# Mutating a nanobody against gluconokinase

A phenylalanine sits between a histidine and a methionine in a loop of gluconokinase from Hyphomicrobiales. That aromatic ring belongs to our target site, along with a glycine-rich loop and helices bearing glutamates.

The target: MKQAIIVMGVSGCGKSTVGEELAEQLGVPFMEGDKLHPQSNVDKMAAGQPLNDDDRWPWLDLVGAELHKGYEADGIVVSCSALKKTYRDRLRDACGGPLAFVYLEGSEALLTERMGARTGHFMPLSLLQTQLATLEVPTGEPGVVTVSIAATPEEITENALKGLTAL

The starting nanobody: QVQLAESGGGLVQPGGSLRLSCSASGGRSSFDVTGWYRQAPGKQRELVASIFDIPGGITNYADSVKGRFTISRDNVEKRVYLEMNNLKPEDTAVYYCNAKALGRDYWGQGTQVTVSS

Modelled complex:
């Protein structure tokens, strides 16, 4: 059965790790949504400037085009943070068919622990807190599978597959 | 299982340059953070540089290597590099690739870097 799937969540939740494994088990391509940014966004981020929504719309349209192409073929898995409902709705509209979201859920404490090095924290806590504050939790929206990251990578992927099958 | 492999180590004169490479095998090429650690004889292993899987490519460097070392990721080749310029004798160490995903650490076997005249 054809399936277009977004793996979403804040940075450090394992979107690409789970997305790669999920795509392999489903026998479909995997794509990192962050690699689809237009050059203007890449330049802006490289200069240390935050993106606004006007910067994100062209990017989300590129992600949506890949989802549509994958839906028309044999399926696709794309990692994308997709933190706001309006971003998810734009992706749903662009897909041209049912779009599933695998939401990787973790507490701030767990995410902080997993992103830190054994000898300390590498990532600024403020970035994680900003993303969590931006996140509009998608649980209960159509086509959303919520999966806790308080598990092994294998269990996370297994739970995602079970949830996708149950849709 | 996921295995990391380092390459690019060797003997170089002071002021020279080397490029270390880290690749993953075992079906996994996506990680939350990848970095380089080093351990000189008789010293504790220390972080040299790290790069996070975040838009914009957030990086972190030890103070002793800032301005001389650059960490980067090649998304096509699925490799992480450490460009080491203006090498000094105190940079002599075994350099280890480390990657972290969903709370798991993966370590390479290490590659020797020796800076000596």
């Amino acid at each position: 059965m054809k399936q277009a799937i977004i793996v979403m969540g804040v940075s450090g939740c394992g979107k690409s790790t789970v997305g790669e494994e999920l795509a392999e088990q489903l026998g479909v391509p995997f794509m990192e949504g962050d690699k689809l940014h237009p050059q203007s966004n890449v330049d802006k981020m490289a200069a240390g400037q935050p993106l606004n929504d006007d910067d994100r719309w062209p990017w989300l349209d590129l992600v949506g085009a890949e989802l549509h192409k994958g839906y028309e073929a044999d399926g696709i898995v794309v990692s994308c943070s997709a933190l706001k409902k309006t971003y998810r709705d734009r992706l749903r509209d662009a897909c041209g068919g049912p779009l599933a979201f695998v939401y990787l859920e973790g507490s701030e404490a767990l995410l902080t622990e997993r992103m830190g090095a054994r000898t300390g924290h590498f990532m600024p806590l403020s970035l994680l807190q900003t993303q969590l504050a931006t996140l509009e939790v998608p649980t209960g929206e159509p086509g959303v599978v919520t999966v806790s990251i308080a598990a092994t990578p294998e269990e996370i992927t297994e739970n995602a597959l079970k949830g996708l099958t149950a849709l | 299982q996921v295995q990391l492999a380092e390459s690019g180590g060797g003997l170089v004169q002071p002021g020279g340059s080397l490029r270390l490479s880290c690749s993953a095998s075992g079906g996994r090429s996506s990680f939350d953070v990848t970095g380089w650690y080093r351990q000189a004889p008789g010293k504790q292993r220390e972080l040299v540089a790290s790069i996070f899987d975040i838009p914009g490519g957030i990086t972190n460097y030890a103070d002793s290597v800032k301005g001389r070392f650059t960490i980067s990721r090649d998304n096509v080749e699925k490799r992480v590099y450490l460009e080491m310029n203006n090498l000094k004798p105190e940079d002599t160490a075994v350099y280890y690739c480390n990657a972290k995903a969903l709370g798991r650490d993966y370590w390479g076997q290490g590659t020797q870097v020796t800076v000596s005249s």

Every structure here is computed, and every verdict on binding is drawn from those models rather than from measurement. Numbering is sequential along each chain, with no antibody scheme. Each trial mutates the working design, the best so far, and is compared with it. Mutated residues belong to the binder, and the residues they touch to the target.

## R28N + I58F

Q: R28 in CDR1 rests on T17 and forms a salt bridge with E21, while I58 in CDR2 touches L127. What do asparagine and phenylalanine do here?

A: Predicted affinity rises, and this becomes the working design. N28 hydrogen-bonds to the T17 backbone, F58 lies against P124, and binder V33 and Y37 pick up target H121. A closer fit may outweigh the lost salt bridge, though neither mutation can be credited alone.

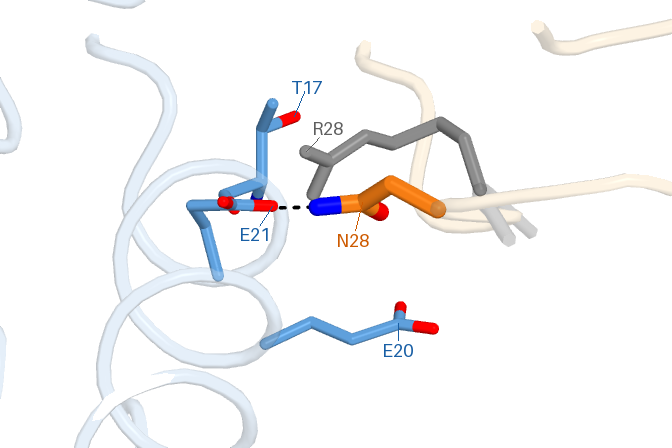
R28N near target T17, E20 and E21, with the old side chain gray, the new one orange and target residues blue. In every panel, a dashed line is a polar contact in that particular model; the text goes by what most predictions agree on, which may be fewer bonds.

## N28K + S30R + F58V

Q: N28 bonds to T17, S30 in CDR1 bonds to T17 and E20, and F58 touches P124. What about two positive charges and a smaller hydrophobe?

A: Predicted affinity falls. V58 still touches P124, K28 pairs with E24, and R30 with E20 and target E32. But the hydrogen bonds at 28 and 30 disappear, as does binder K78's salt bridge to target E32, which may cancel the gains.

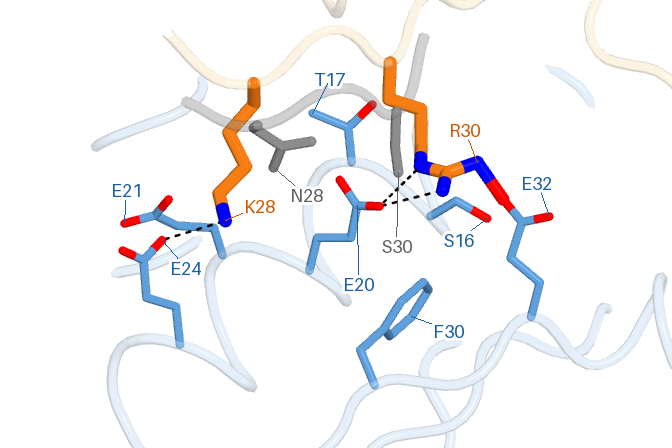
S30R and N28K near target T17, E20, E24 and E32.

## S30L + G103W

Q: S30 sits against S16 amid its hydrogen bonds, and G103 in CDR3 grazes R114. Is there room for leucine and tryptophan?

A: Predicted affinity falls sharply, and the model cannot place the binder reliably. Leucine cannot replace serine's side-chain bond and tryptophan may crowd CDR3, but these are guesses.

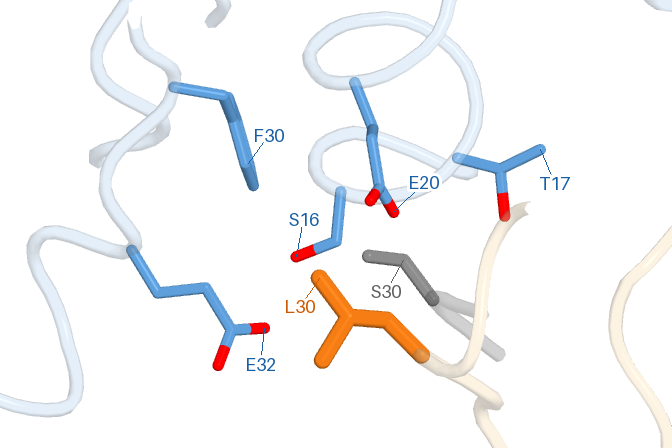
S30L near target S16, T17 and E20.

## S50Q + G103Y + R104N

Q: S50 in CDR2 touches H121, G103 skims R114, and R104 in CDR3 rests on P153 and pairs with E154. What if all three change?

A: A steep fall in predicted affinity follows, with no trustworthy binding geometry. The loss of R104's charge or the added bulk at 50 and 103 could be responsible.

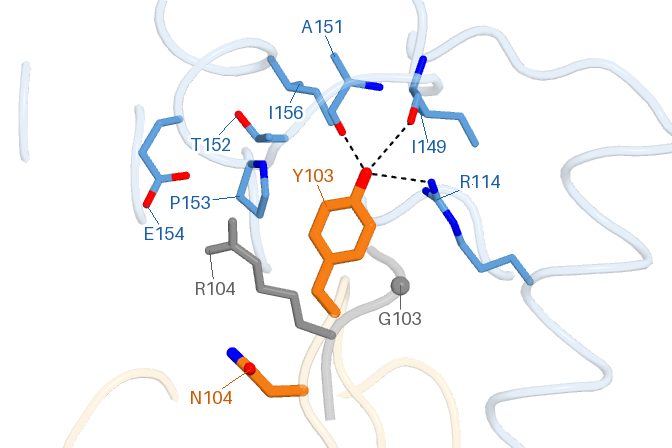
G103Y and R104N near target R114, P153 and E154.

## S30D + S50Y

Q: S30 hydrogen-bonds to E20, and S50 lies against H121. How do aspartate and tyrosine fare?

A: Again predicted affinity falls a long way, and the placement is uncertain. Aspartate would face a like charge in E20, while tyrosine might not fit beside H121.

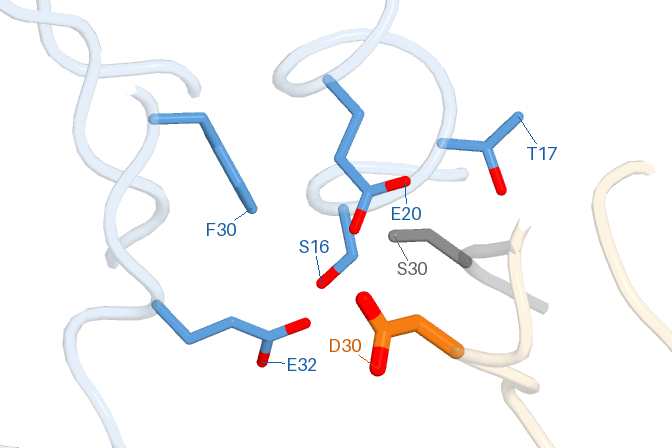
S30D near target T17, E20 and E32.

## G56S + G103S

Q: G56 in CDR2 brushes V42, M45 and A46, and G103 brushes R114. Do small polar side chains matter here?

A: Predicted affinity holds about level, so the working design stays. S56 grazes M45, and S103 grazes R114 and A151 through P153. Both appear too peripheral to add much.

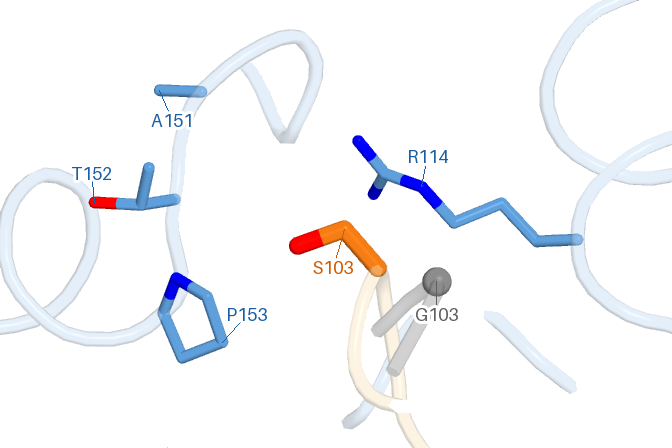
G103S near target R114, A151, T152 and P153.

## A101N

Q: A101 in CDR3 rests on T17. What happens when it becomes a polar asparagine?

A: Predicted affinity falls. N101 does hydrogen-bond to T17, but binder S30 loses its backbone bond to target E20. The larger residue may disturb CDR1, which shares this helix.

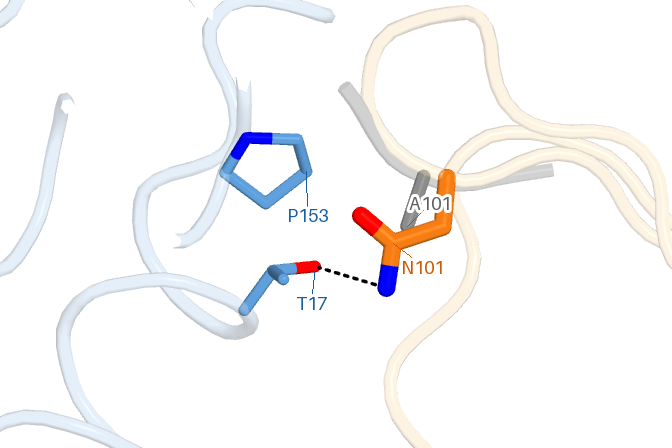
A101N near target T17 and P153.

## D32E

Q: Binder D32 in CDR1 touches G12 of the glycine-rich loop. What does one extra methylene do?

A: It raises predicted affinity, and the mutation is carried forward. Binder E32 touches both G12 and G14 and hydrogen-bonds to T17, while binder L102 trades target G14 for V18. Longer reach is the likely benefit, since the charge is unchanged.

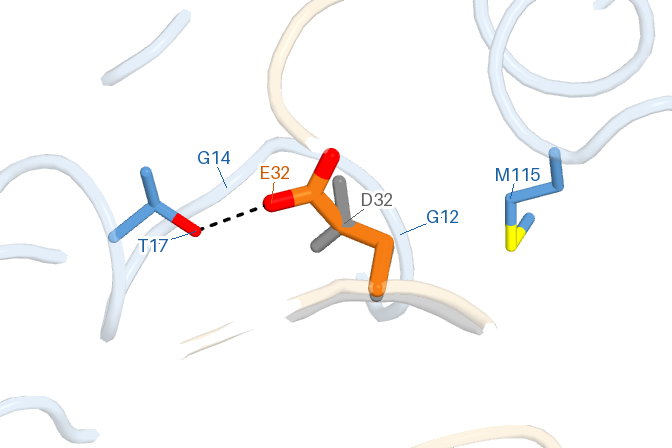
D32E near target G12, G14, T17 and M115.

## S30L + D53S + G56V

Q: S30 bonds to T17 and E20, D53 in CDR2 pairs with K35 but lies near target E32, and G56 skims V42 and A46. What comes of replacing them together?

A: The fall in predicted affinity is large, and no dependable complex emerges. Any relief from repulsion at 53 may be outweighed by losing its salt bridge and the serine at 30.

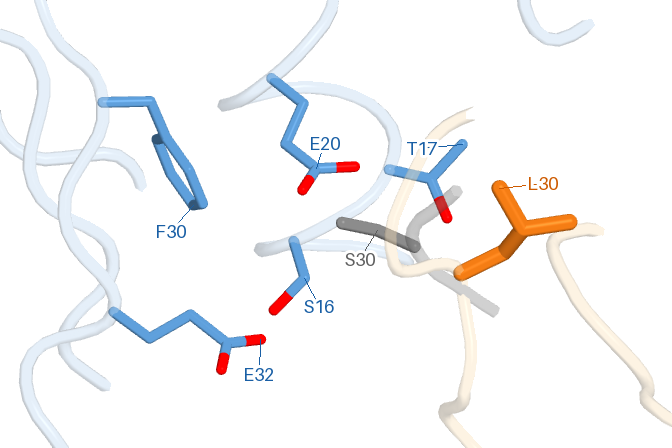
S30L near target S16, T17, E20 and E32.

## S30G + E32D + K100L

Q: S30's hydroxyl bonds to E20, binder E32 bonds to T17, and K100 in CDR3 touches G116 and H121. How do shorter side chains perform?

A: Predicted affinity falls. G30 keeps only its backbone bonds, D32 touches just G12, and L100 makes glancing contacts. The lost side-chain hydrogen bonds are a plausible cause.

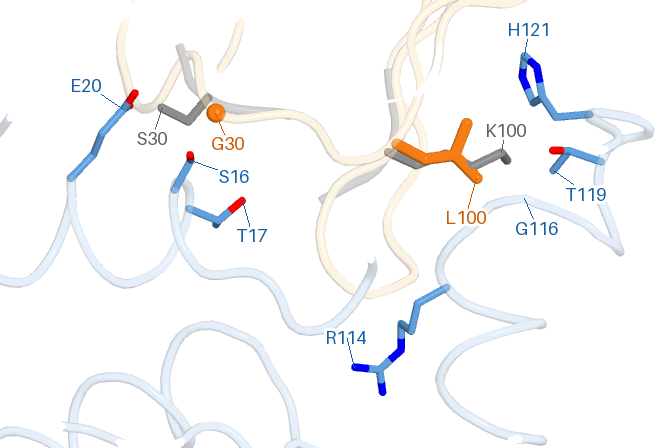
S30G and K100L near target T17, E20, G116 and H121.

## S30K + G57E

Q: S30 bonds to T17 and E20, while G57 in CDR2 has no lasting target contact. What if both become charged?

A: The pair lowers predicted affinity. E57 makes no lasting contact either. K30 gives up the hydrogen bonds to E20 and pairs with target E32, which binder K78 releases. As with arginine, the new salt bridge seems merely to replace an existing one.

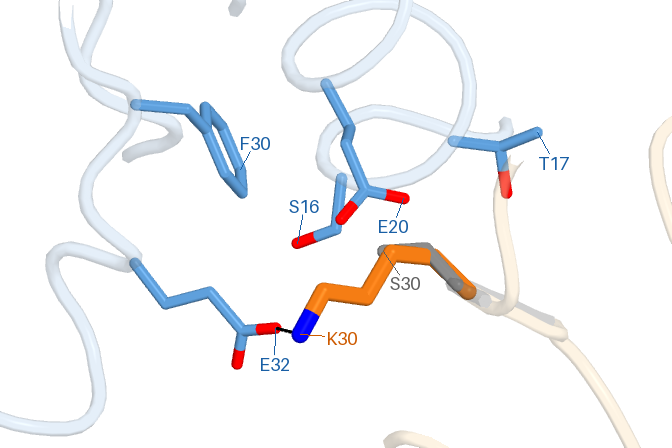
S30K near target T17, E20 and E32.

## F31W + F52I + D53L

Q: F31 in CDR1 grazes T17, F52 in CDR2 nestles against M115, H121, F122 and M123, and D53 pairs with K35. Can other hydrophobes stand in?

A: Predicted affinity falls heavily, leaving the binder's position in doubt. Isoleucine may not fill the ring's space, and leucine cannot form a salt bridge, but the effects are not separable.

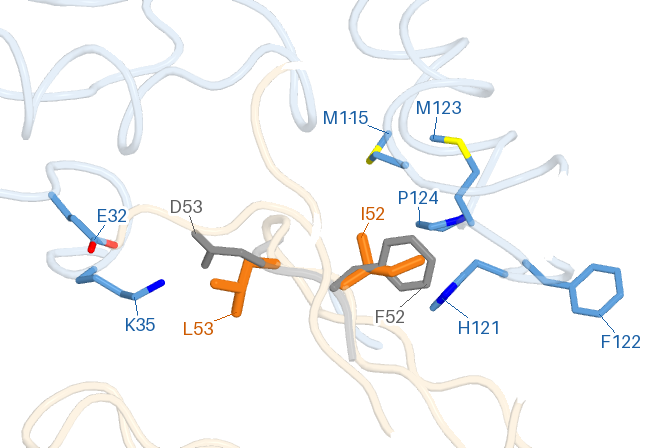
F52I and D53L, laid onto the earlier design's pose, near target K35, M115, F122 and M123.

## K100T

Q: K100 lies against G116 and H121. What changes with a short, neutral threonine?

A: Very little: predicted affinity is about the same, and lysine stays. T100 only brushes this region, while binder N98 gains a hydrogen bond to target H121. The positive charge looks dispensable here.

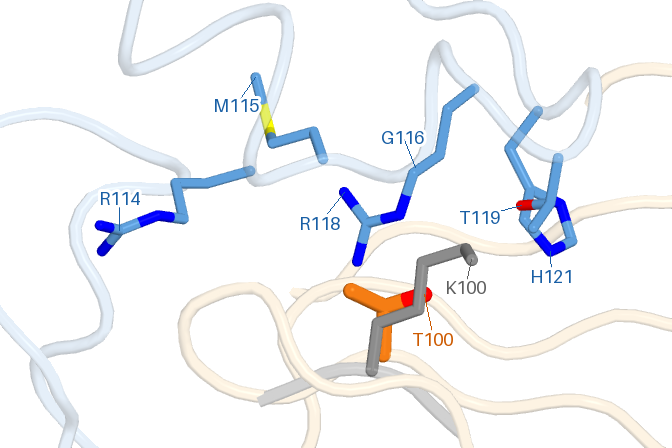
K100T near target R114, G116, T119 and H121.

## P55H + L102Y

Q: P55 in CDR2 touches D34 and M45, and L102 in CDR3 sits among T17, V18, P153 and I156. Do aromatic rings suit these spots?

A: Predicted affinity falls drastically, with no reliable placement. Tyrosine may overfill leucine's largely hydrophobic niche, or removing proline may loosen CDR2.

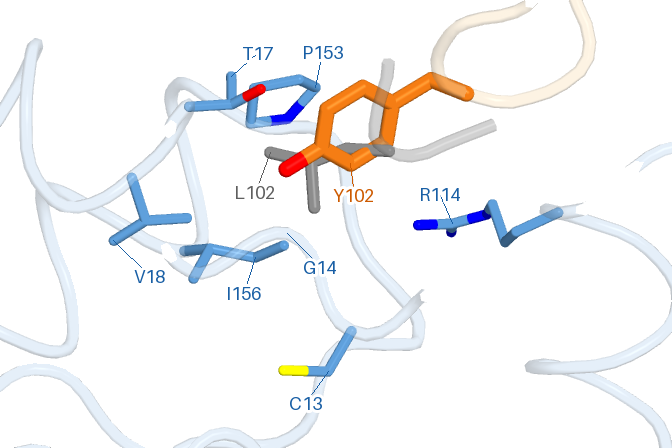
L102Y near target T17, V18, P153 and I156.

## S29Y

Q: S29 in CDR1 hydrogen-bonds to E20 through its backbone. Does the side chain's size matter?

A: Apparently so, as predicted affinity falls. Y29 only grazes E20, and binder S29 and S30 both lose their backbone bonds to it. The ring probably shifts the loop.

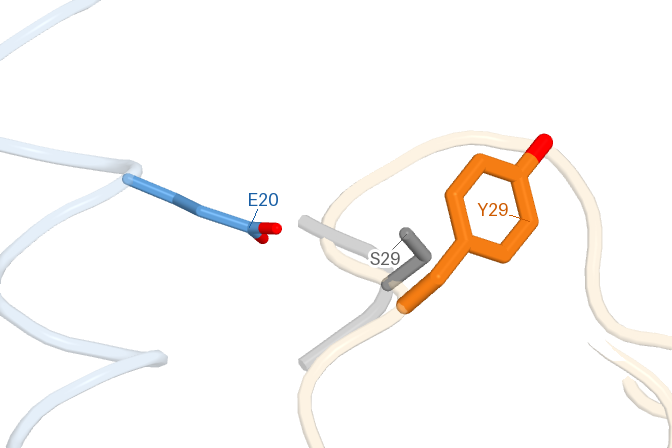
S29Y beside target E20.

## S30N

Q: S30 holds E20 through both backbone and side chain, and also bonds to T17. How does asparagine compare?

A: Predicted affinity is essentially unchanged, so serine remains. N30 keeps the side-chain bond to E20 and the backbone bond to T17, though CDR1's backbone bonds to E20 go. A compact, neutral hydrogen-bond donor seems to suffice.

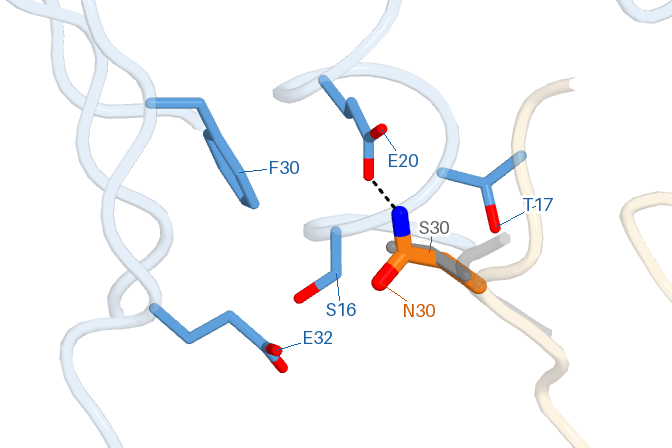
S30N near target S16, T17 and E20.

## E32D + N98L + G103D

Q: Binder E32 touches G12 and G14 and bonds to T17, N98 in CDR3 skims H121, and G103 skims R114. What does this combination do?

A: Predicted affinity rises, making this the working design. D32 touches G12 and M115 and bonds to the G14 backbone, while D103 makes only light contacts. L98 settles against target F122, as do binder V33 and S50. Glutamate won at 32 when tested alone, so better burial of F122 is an attractive explanation, though no trial isolates it.

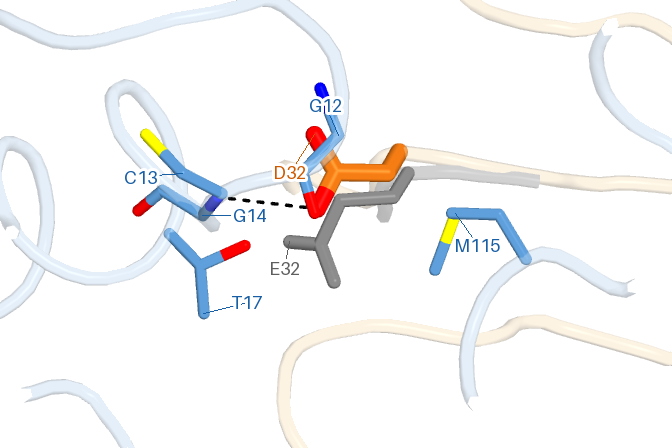
E32D near target G12, G14, T17 and M115.

## The resulting design

The best design overall carries R28N + I58F + N98L + G103D, with position 32 back at aspartate. Its predicted affinity is far above the start's, and its interface is modelled with confidence.

Its sequence: QVQLAESGGGLVQPGGSLRLSCSASGGNSSFDVTGWYRQAPGKQRELVASIFDIPGGFTNYADSVKGRFTISRDNVEKRVYLEMNNLKPEDTAVYYCLAKALDRDYWGQGTQVTVSS

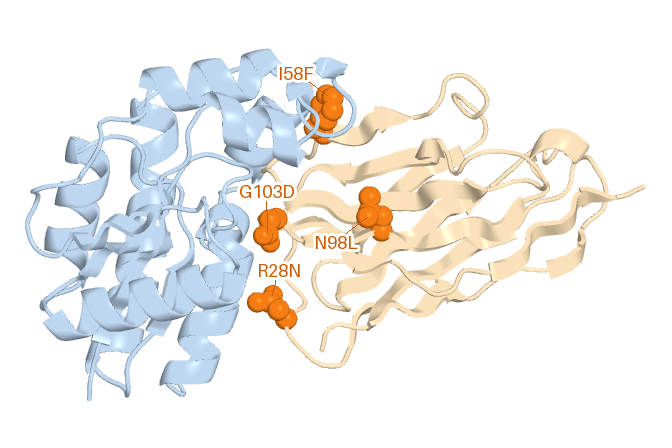
The whole final complex, with the target pale blue, the binder pale orange and side chains that differ from the start as orange spheres.

## What this target wants

The predictions favor small, neutral, polar residues in CDR1 facing target T17 and E20: asparagine at binder 28, serine at 29, and serine or asparagine at 30. Binder 32 suits an acid beside the glycine-rich loop, with the better length perhaps depending on its neighbours.

Hydrophobic contacts carry much of the rest. Binder V33, F52, F58 and L98 gather around the target's F122 loop, P55 meets target M45, and L102 sits against target V18 and I156. Binder D53, K78 and R104 supply salt bridges to target K35, E32 and E154, respectively, though none was tested alone.

The models disfavor tyrosine at binder 29 and asparagine at 101. With less certainty, because the mutations came in groups, they also argue against charge or leucine at 30, larger residues at 50, and aromatic rings at 102 and 103.